Side-chain replacements in a nanobody against a Deinococci protein

The target was a nucleotidyltransferase domain-containing protein from Deinococci.

Target sequence: MSRARAREREALIREASAYAERLRRELPGAQVFLYGSVARGDWNLHSDIDLLVVGDLPAEPLARSALLYRFVQGHEEPKGLTHDEFGKLKHQGKLWYLAGALEL

Starting nanobody, numbered sequentially along the chain: EVQLQASGGGFVQPGGSLRLSCAASGSTGNFDAVGWFRQAPGKEREFVSAISLGSDIYSYYADSVKGRFTISRDNSKNTVYLQMNSLRAEDTATYYCAPGIEDSLGNFQFYWGQGTQVTVSS

Folding the sequences together gives this model.
Amino acid sequence: MSRARAREREALIREASAYAERLRRELPGAQVFLYGSVARGDWNLHSDIDLLVVGDLPAEPLARSALLYRFVQGHEEPKGLTHDEFGKLKHQGKLWYLAGALEL
Amino acid sequence: EVQLQASGGGFVQPGGSLRLSCAASGSTGNFDAVGWFRQAPGKEREFVSAISLGSDIYSYYADSVKGRFTISRDNSKNTVYLQMNSLRAEDTATYYCAPGIEDSLGNFQFYWGQGTQVTVSS
Repeated sequence: MSRARAREREALIREASAYAERLRRELPGAQVFLYGSVARGDWNLHSDIDLLVVGDLPAEPLARSALLYRFVQGHEEPKGLTHDEFGKLKHQGKLWYLAGALEL
Repeated sequence: EVQLQASGGGFVQPGGSLRLSCAASGSTGNFDAVGWFRQAPGKEREFVSAISLGSDIYSYYADSVKGRFTISRDNSKNTVYLQMNSLRAEDTATYYCAPGIEDSLGNFQFYWGQGTQVTVSS
């Protein structure tokens, strides 16, 4: 990886970490994972910053997404799971896309 | 491939009102919600409001616009509206409507389109 590309990845991770910081002010126990192309290192100009938030989130889908998007300020694309949903999916092996994810 | 077109922006004095429209040029049956977002010069995008498109109507607002903005829909015209009242200088931004698709995990993915400019100035 070139020095310029390493600097770019670092900036994307900082953006993702800033999202987690804003969100935790309102949801202090939440876990935030950076996954997808930025975490893998194969992002491009059009890639989103993929984030998974695990926490005490609304059950109603639009309420959940509205909450998560309140903290978006850039290229973040958040998804959310409750702790129970996360545990169930992890046990079922359905979180394969988090391989190589960074906990923020 | 549905394109959503935001329109209805313009110049308005503080305290004034505008109604933005978000219309599809194709079918909206594949979308589960519409979100409104805005971006002021030199700032990142922020959430404004969202409304469900299903039989049950849910709508949500950012704290900064709650009580001043009202989101609504007319399914016969495949159009979502954002009524903006009591406008302030800080509401100056490009406003985007974004269709949302609910996934099986109860999360929405929003897709950004072209925006419409709202300018609130004396």

The structures and binding effects described here, however plausible, were computed rather than measured.

The G106K+Q109R change was predicted to be roughly neutral for binding. Both positions lay in the binder's CDR3 loop. Gly106 had grazed target Pro61 and Arg64, whereas lysine rested against Pro61. Arg109 exchanged the glutamine's hydrogen bond to target Glu77 for a salt bridge to Asp48. The starting design remained the current lead.

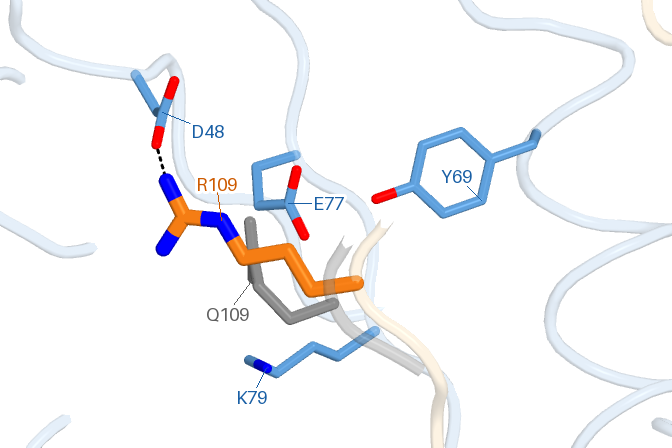
Q109R near target Asp48, Tyr69, Glu77 and Lys79, with the old side chain gray, the new one orange and target residues blue. Dashes in these pictures mark polar contacts in a single prediction; the description keeps to bonds found in a majority of the models.

The D103E+G106W+Q109Y variant was expected to bind far less avidly than the current lead. In the lead, binder Asp103 formed a salt bridge with target Lys79, and Gln109 bonded to target Glu77. The variant could not be placed reliably on the target. Tryptophan may have been too bulky to replace glycine, but its effect was not isolated.

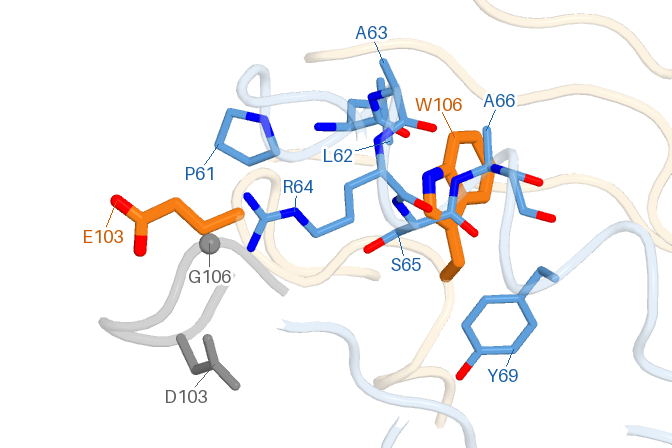
D103E and G106W overlaid on the lead's pose, near target Pro61, Arg64 and Ser65.

For S52K+N107R+F108Y, predicted affinity fell sharply. Binder Ser52, in CDR2, had only brushed target Leu62, but the other two residues were closely engaged. Asn107 hydrogen-bonded to the backbone of target Gly80, and Phe108 lay against target Pro61, Leu62 and Ser65. Larger side chains may have spoiled this fit, although no dependable complex emerged to show how.

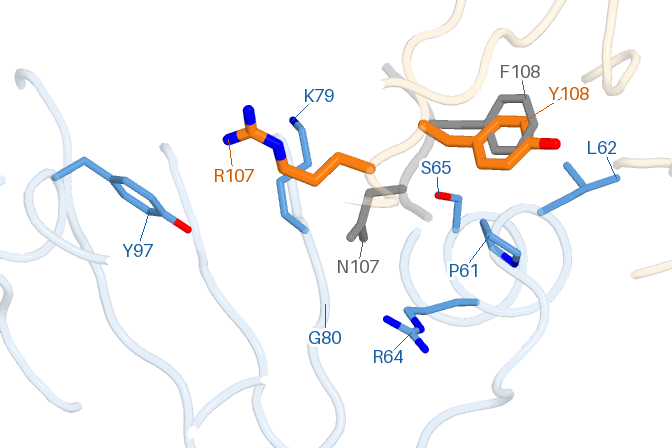
F108Y and N107R with target Pro61, Leu62, Ser65, Lys79 and Gly80.

With F110Y, the modelled association deteriorated. This CDR3 residue still packed against target Tyr69 and gained a hydrogen bond to Ser65. However, the backbone of binder Phe108 lost its own bond to that serine, and binder Phe47 lost contact with target Arg70. The added hydroxyl apparently competed for a partner that was already usefully occupied.

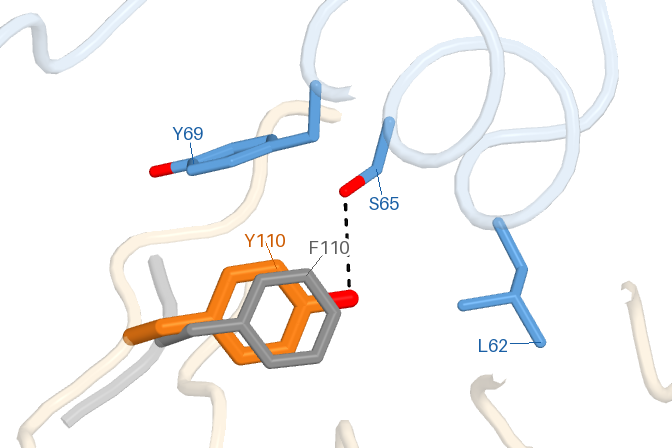
F110Y beside target Leu62, Ser65 and Tyr69.

The computed effect of Y58W+N107V+F108M was to reduce binding greatly. Binder Tyr58, in CDR2, had made only glancing contact with target Leu62. Valine removed the polar side chain of Asn107 beside target Gly80, and methionine put a flexible chain where the Phe108 ring had met the target helix. Without a trustworthy structure, these effects could not be separated.

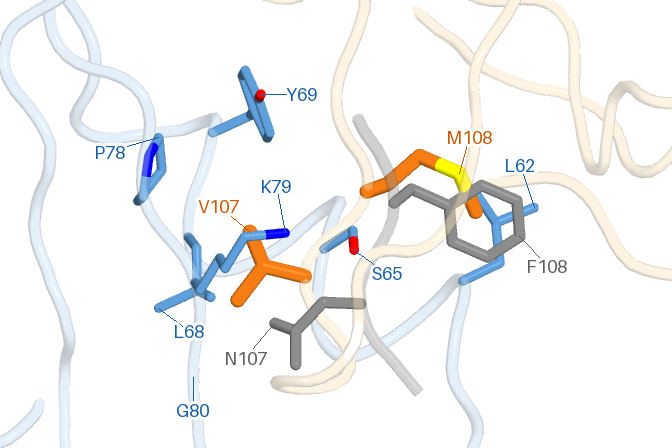
N107V and F108M overlaid on the lead's pose, near target Leu62, Ser65, Lys79 and Gly80.

Introducing A50W+L105D+G106E greatly decreased predicted affinity and left the binding geometry uncertain. Binder Ala50, in CDR2, had lightly touched target Leu62, while Leu105 and Gly106 skimmed a surface including target Pro61, Leu81, Leu89 and Tyr97. Crowding by tryptophan, or two carboxylates near largely nonpolar groups, could have been responsible.

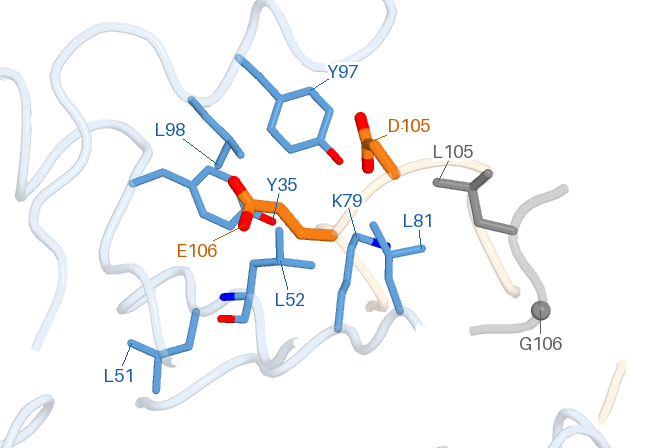
L105D and G106E overlaid on the lead's pose, near target Lys79, Leu81 and Tyr97.

The L105N change was about neutral for predicted binding. Asparagine settled against target Leu81 in place of the leucine's scattered, faint contacts, while binder Asp103 lost its salt bridge to target Lys79. Position 105 thus seemed not to require a hydrophobic side chain, and the bridge seemed dispensable in this setting. The replacement was not kept.

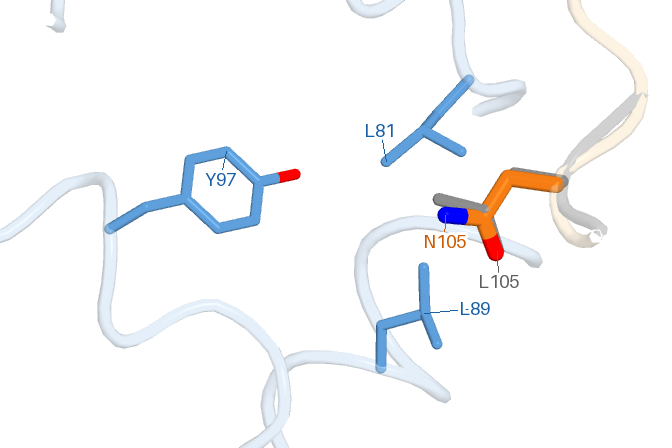
L105N with target Leu81, Leu89 and Tyr97.

The E102G+F108H+F110L variant was expected to bind much less avidly than the current lead. Binder Glu102 and Phe108 had both leaned on target Pro61, and Phe110 on target Tyr69. No convincing complex was obtained. Shrinking three side chains along the same target helix plausibly removed too much packing surface.

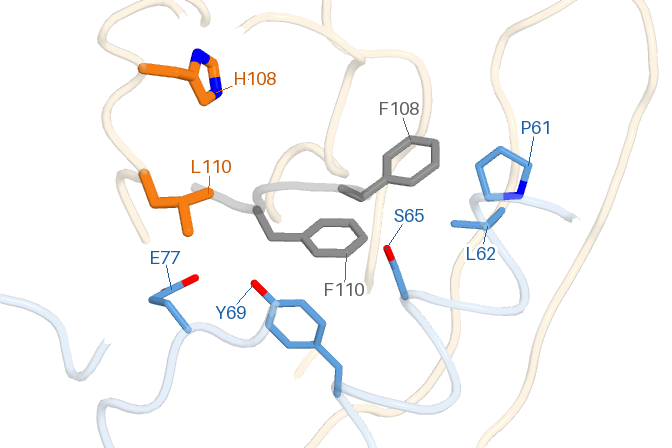
F108H and F110L overlaid on the lead's pose, near target Pro61, Leu62, Ser65 and Tyr69.

For Y58W+L105I+N107A, computed affinity fell steeply, and the binder found no well-defined position. Its Tyr58 and Leu105 had been peripheral, whereas Asn107 had engaged the target strand at Lys79 and Gly80. Loss of the asparagine amide was a reasonable explanation, though Y58W had also appeared in an earlier unfavorable variant and could not be excluded.

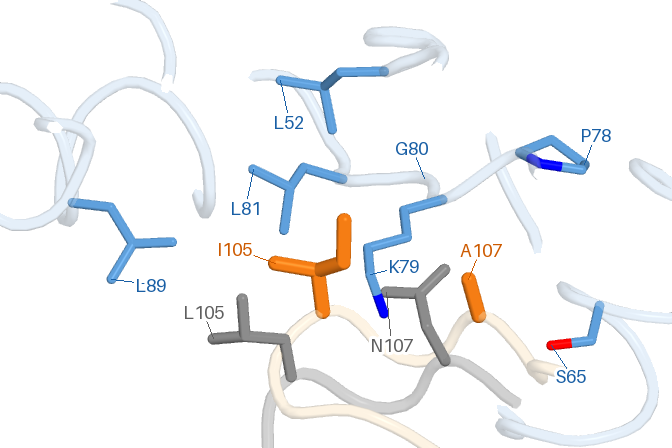
L105I and N107A overlaid on the lead's pose, near target Lys79, Gly80 and Leu81.

With L105G+G106K+F108I, the modelled association improved. Binder Lys106 made a backbone hydrogen bond to target Arg64 and lay against Leu81 and Glu85. Ile108 preserved the phenylalanine's packing and its backbone bond to target Ser65, while Gly105 merely grazed target Pro61. Lysine had packed only against Pro61 in the first variant, so a flexible neighboring glycine may have let the loop settle differently. All three replacements were carried forward as the current lead.

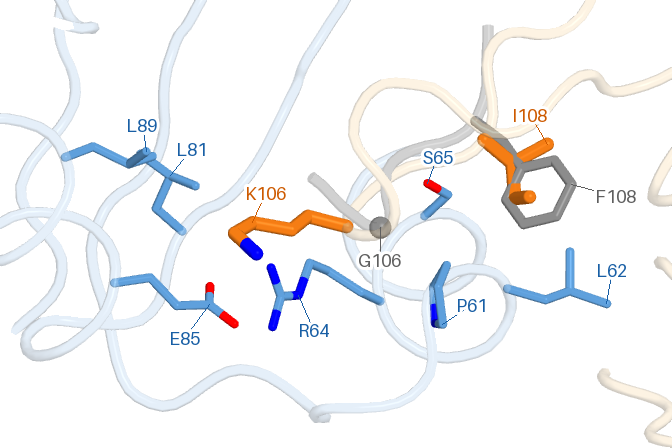
F108I and G106K with target Pro61, Leu62, Arg64, Ser65, Leu81 and Glu85.

The predicted effect of N107D was to reduce binding. Aspartate retained the asparagine's packing against target Lys79 and its bond to the Gly80 backbone, and it added a salt bridge to Lys79. Binder Gln109 also gained a hydrogen bond to that lysine. These contacts did not explain the decline. One possibility was that stripping water from a charged group cost more than the new pairing returned.

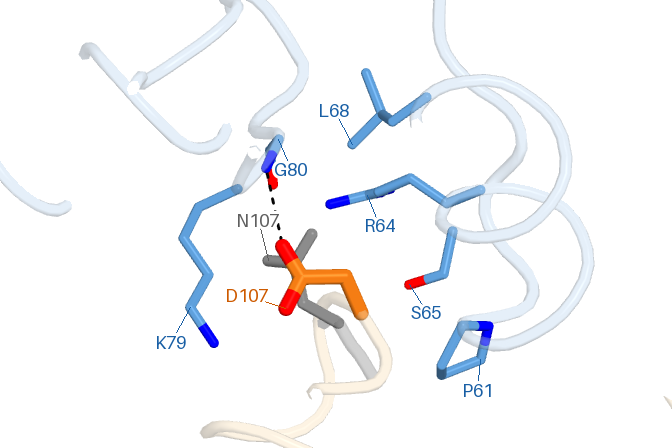
N107D with target Arg64, Ser65, Lys79 and Gly80.

Introducing A33L into CDR1 increased the binder's predicted affinity. Although larger, leucine touched target Leu62 less than alanine had. The gains lay in the binder's framework, where Glu44 formed a salt bridge with target Arg70 and Arg45 made a backbone-to-backbone hydrogen bond with the same residue. Meanwhile, binder Phe37 and Phe47 left target Tyr69, and Glu44 left target Gly74. Leucine may therefore have acted by shifting how the whole nanobody sat. This variant became the current lead.

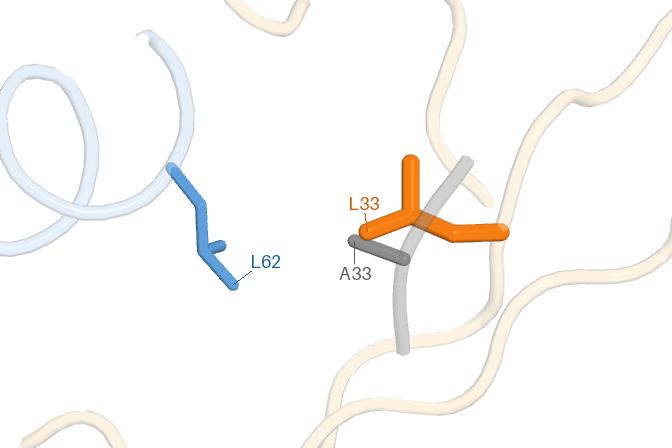
A33L beside target Leu62.

The L33M+I108H change severely hurt predicted binding, leaving no reliable structure to inspect. Binder Leu33 had only skimmed target Leu62, but Ile108 had packed against both Pro61 and Leu62. A polar imidazole probably suited that nonpolar patch poorly, although methionine could also have contributed.

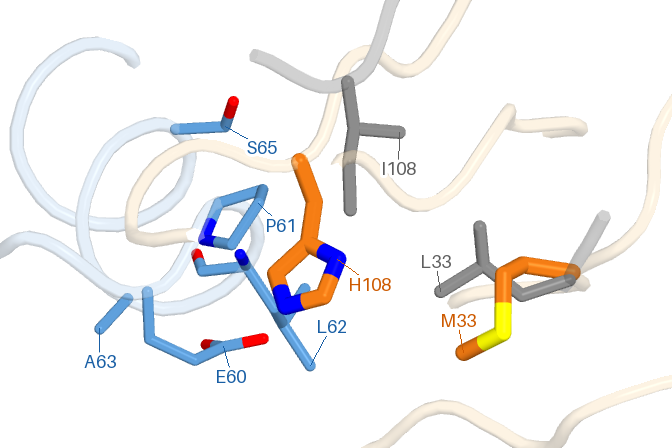
I108H and L33M overlaid on the lead's pose, near target Pro61, Leu62 and Ser65.

The K106G+I108F variant was expected to bind far less avidly than the current lead. It restored two starting residues, giving up the lysine that contacted target Arg64 and Glu85 and the isoleucine on Pro61 and Leu62. Its own contacts could not be established. At least one of those two replacements evidently mattered once the binder carried Gly105 and Leu33.

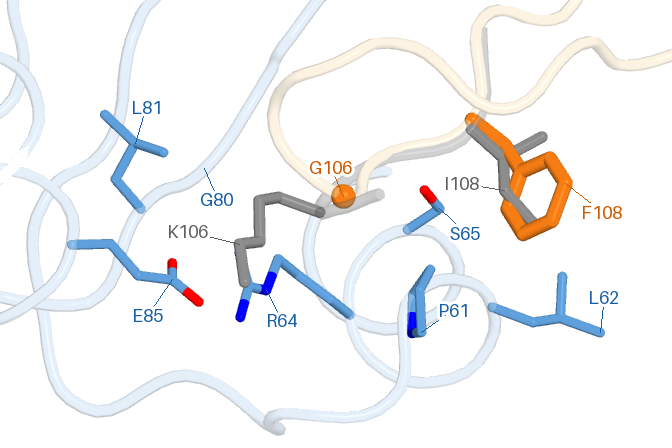
I108F and K106G with target Pro61, Leu62, Arg64 and Glu85.

For L33F, computed affinity fell far below that of the current lead. Leucine's light touch on target Leu62 gave way to no consistent contact, and binder Glu44 and Arg45 lost their hold on target Arg70. Contacts gained elsewhere, including a salt bridge from Glu44 to target Arg22, did not compensate. Alanine and phenylalanine both lacked those bonds to Arg70, suggesting that leucine's intermediate size or its shape favored them.

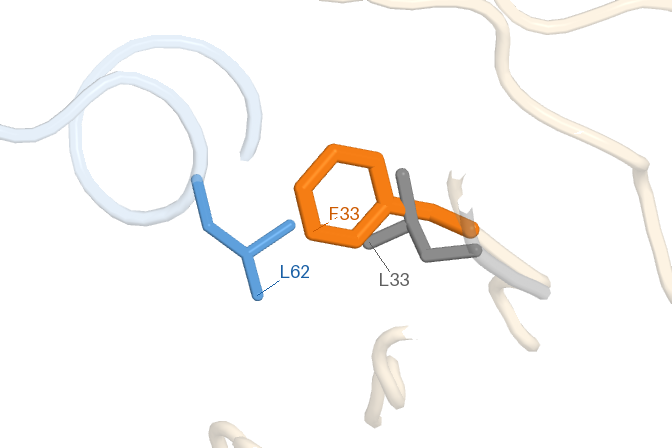
L33F beside target Leu62.

With F110M, the modelled association deteriorated greatly, and the binder could no longer be positioned with confidence. Its Phe110 had rested against target Tyr69. Methionine was also hydrophobic but offered no flat, rigid face. Together with the earlier tyrosine result, this suggested a preference for an aromatic ring without a hydroxyl.

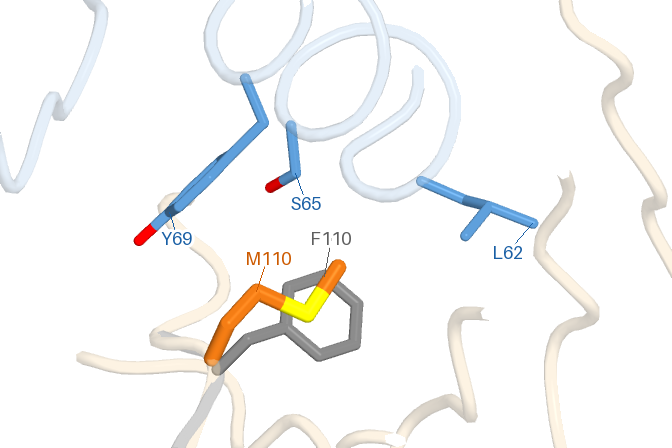
F110M with target Leu62, Ser65 and Tyr69.

The computed effect of N107Y+I108R was a large reduction in binding. A bulky ring replaced the small amide beside target Lys79 and Gly80, and a charged chain replaced the isoleucine on target Pro61 and Leu62. Either mismatch might have sufficed, but the variant gave no credible arrangement to examine.

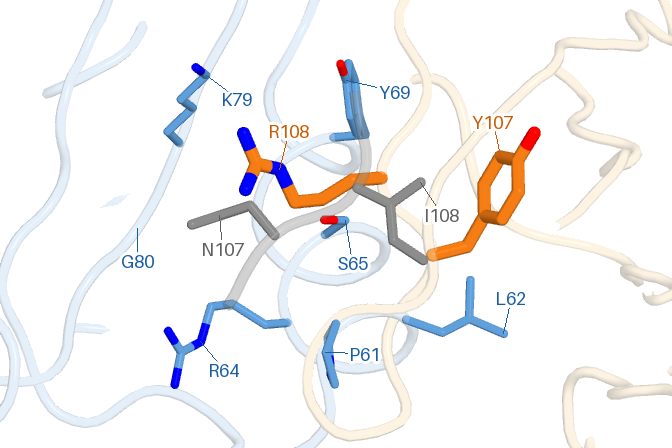
N107Y and I108R overlaid on the lead's pose, near target Pro61, Leu62, Lys79 and Gly80.

Introducing Y58V+Q109R increased predicted affinity, and both replacements were kept. Binder Arg109 traded a hydrogen bond to target Glu77 for a salt bridge to Asp48 in a target loop, and the backbone of binder Phe110 gained a hydrogen bond to target Tyr69. Neither residue at position 58 made lasting contact. The charge pairing was an attractive explanation, but Q109R was never tested alone, and the same bridge had brought no net gain in the first variant.

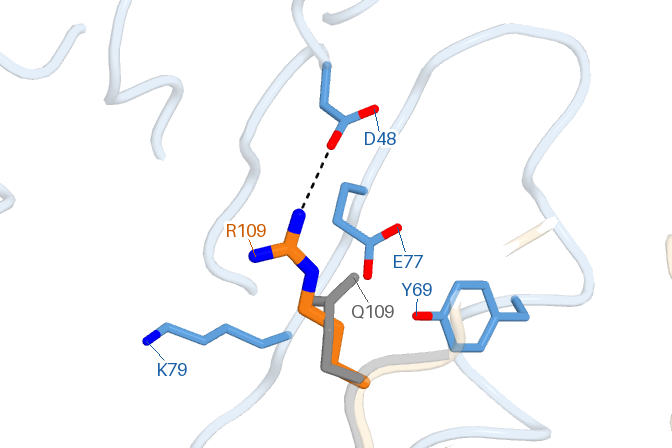
Q109R with target Asp48, Tyr69, Glu77 and Lys79.

The best design carried A33L+Y58V+L105G+G106K+F108I+Q109R. It was predicted to bind far better than the starting nanobody, with a confidently modelled interface.

Final sequence: EVQLQASGGGFVQPGGSLRLSCAASGSTGNFDLVGWFRQAPGKEREFVSAISLGSDIVSYYADSVKGRFTISRDNSKNTVYLQMNSLRAEDTATYYCAPGIEDSGKNIRFYWGQGTQVTVSS

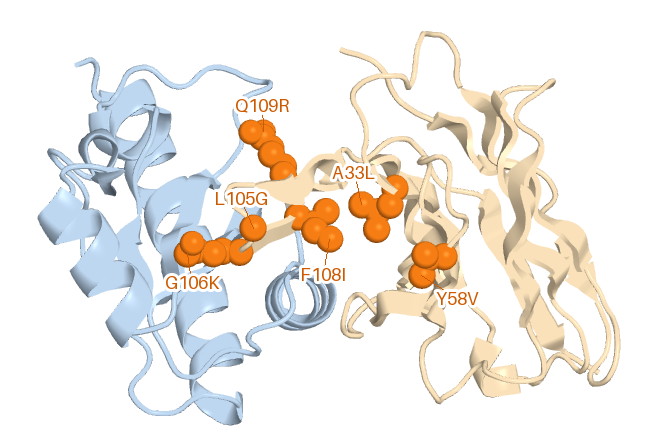
The whole final complex, with the target pale blue, the binder pale orange and side chains that differ from the start as orange spheres.

Overall, the predictions favored a binder whose residues 106 to 110 spanned the target's helix and neighboring strand. The preferred side chains were lysine at 106 near target Arg64 and Glu85, a neutral amide at 107 for Gly80, a branched hydrophobe at 108 for Pro61 and Leu62, arginine at 109 for Asp48, and phenylalanine at 110 for Tyr69. Single replacements supported the choices at 107 and 110, while the others rested on combinations. Binder Asp103 supplied a salt bridge to target Lys79, and position 105 accepted asparagine or, alongside other changes, glycine.

Outside CDR3, the predictions favored leucine at binder position 33, with Glu44 and Arg45 holding target Arg70 and the binder's aromatic Phe47, Tyr60 and Trp112 covering the helix. They disfavored phenylalanine at 33, aspartate at 107, and tyrosine or methionine at 110, along with every tested combination that removed Asn107 or placed a polar or charged side chain at 108.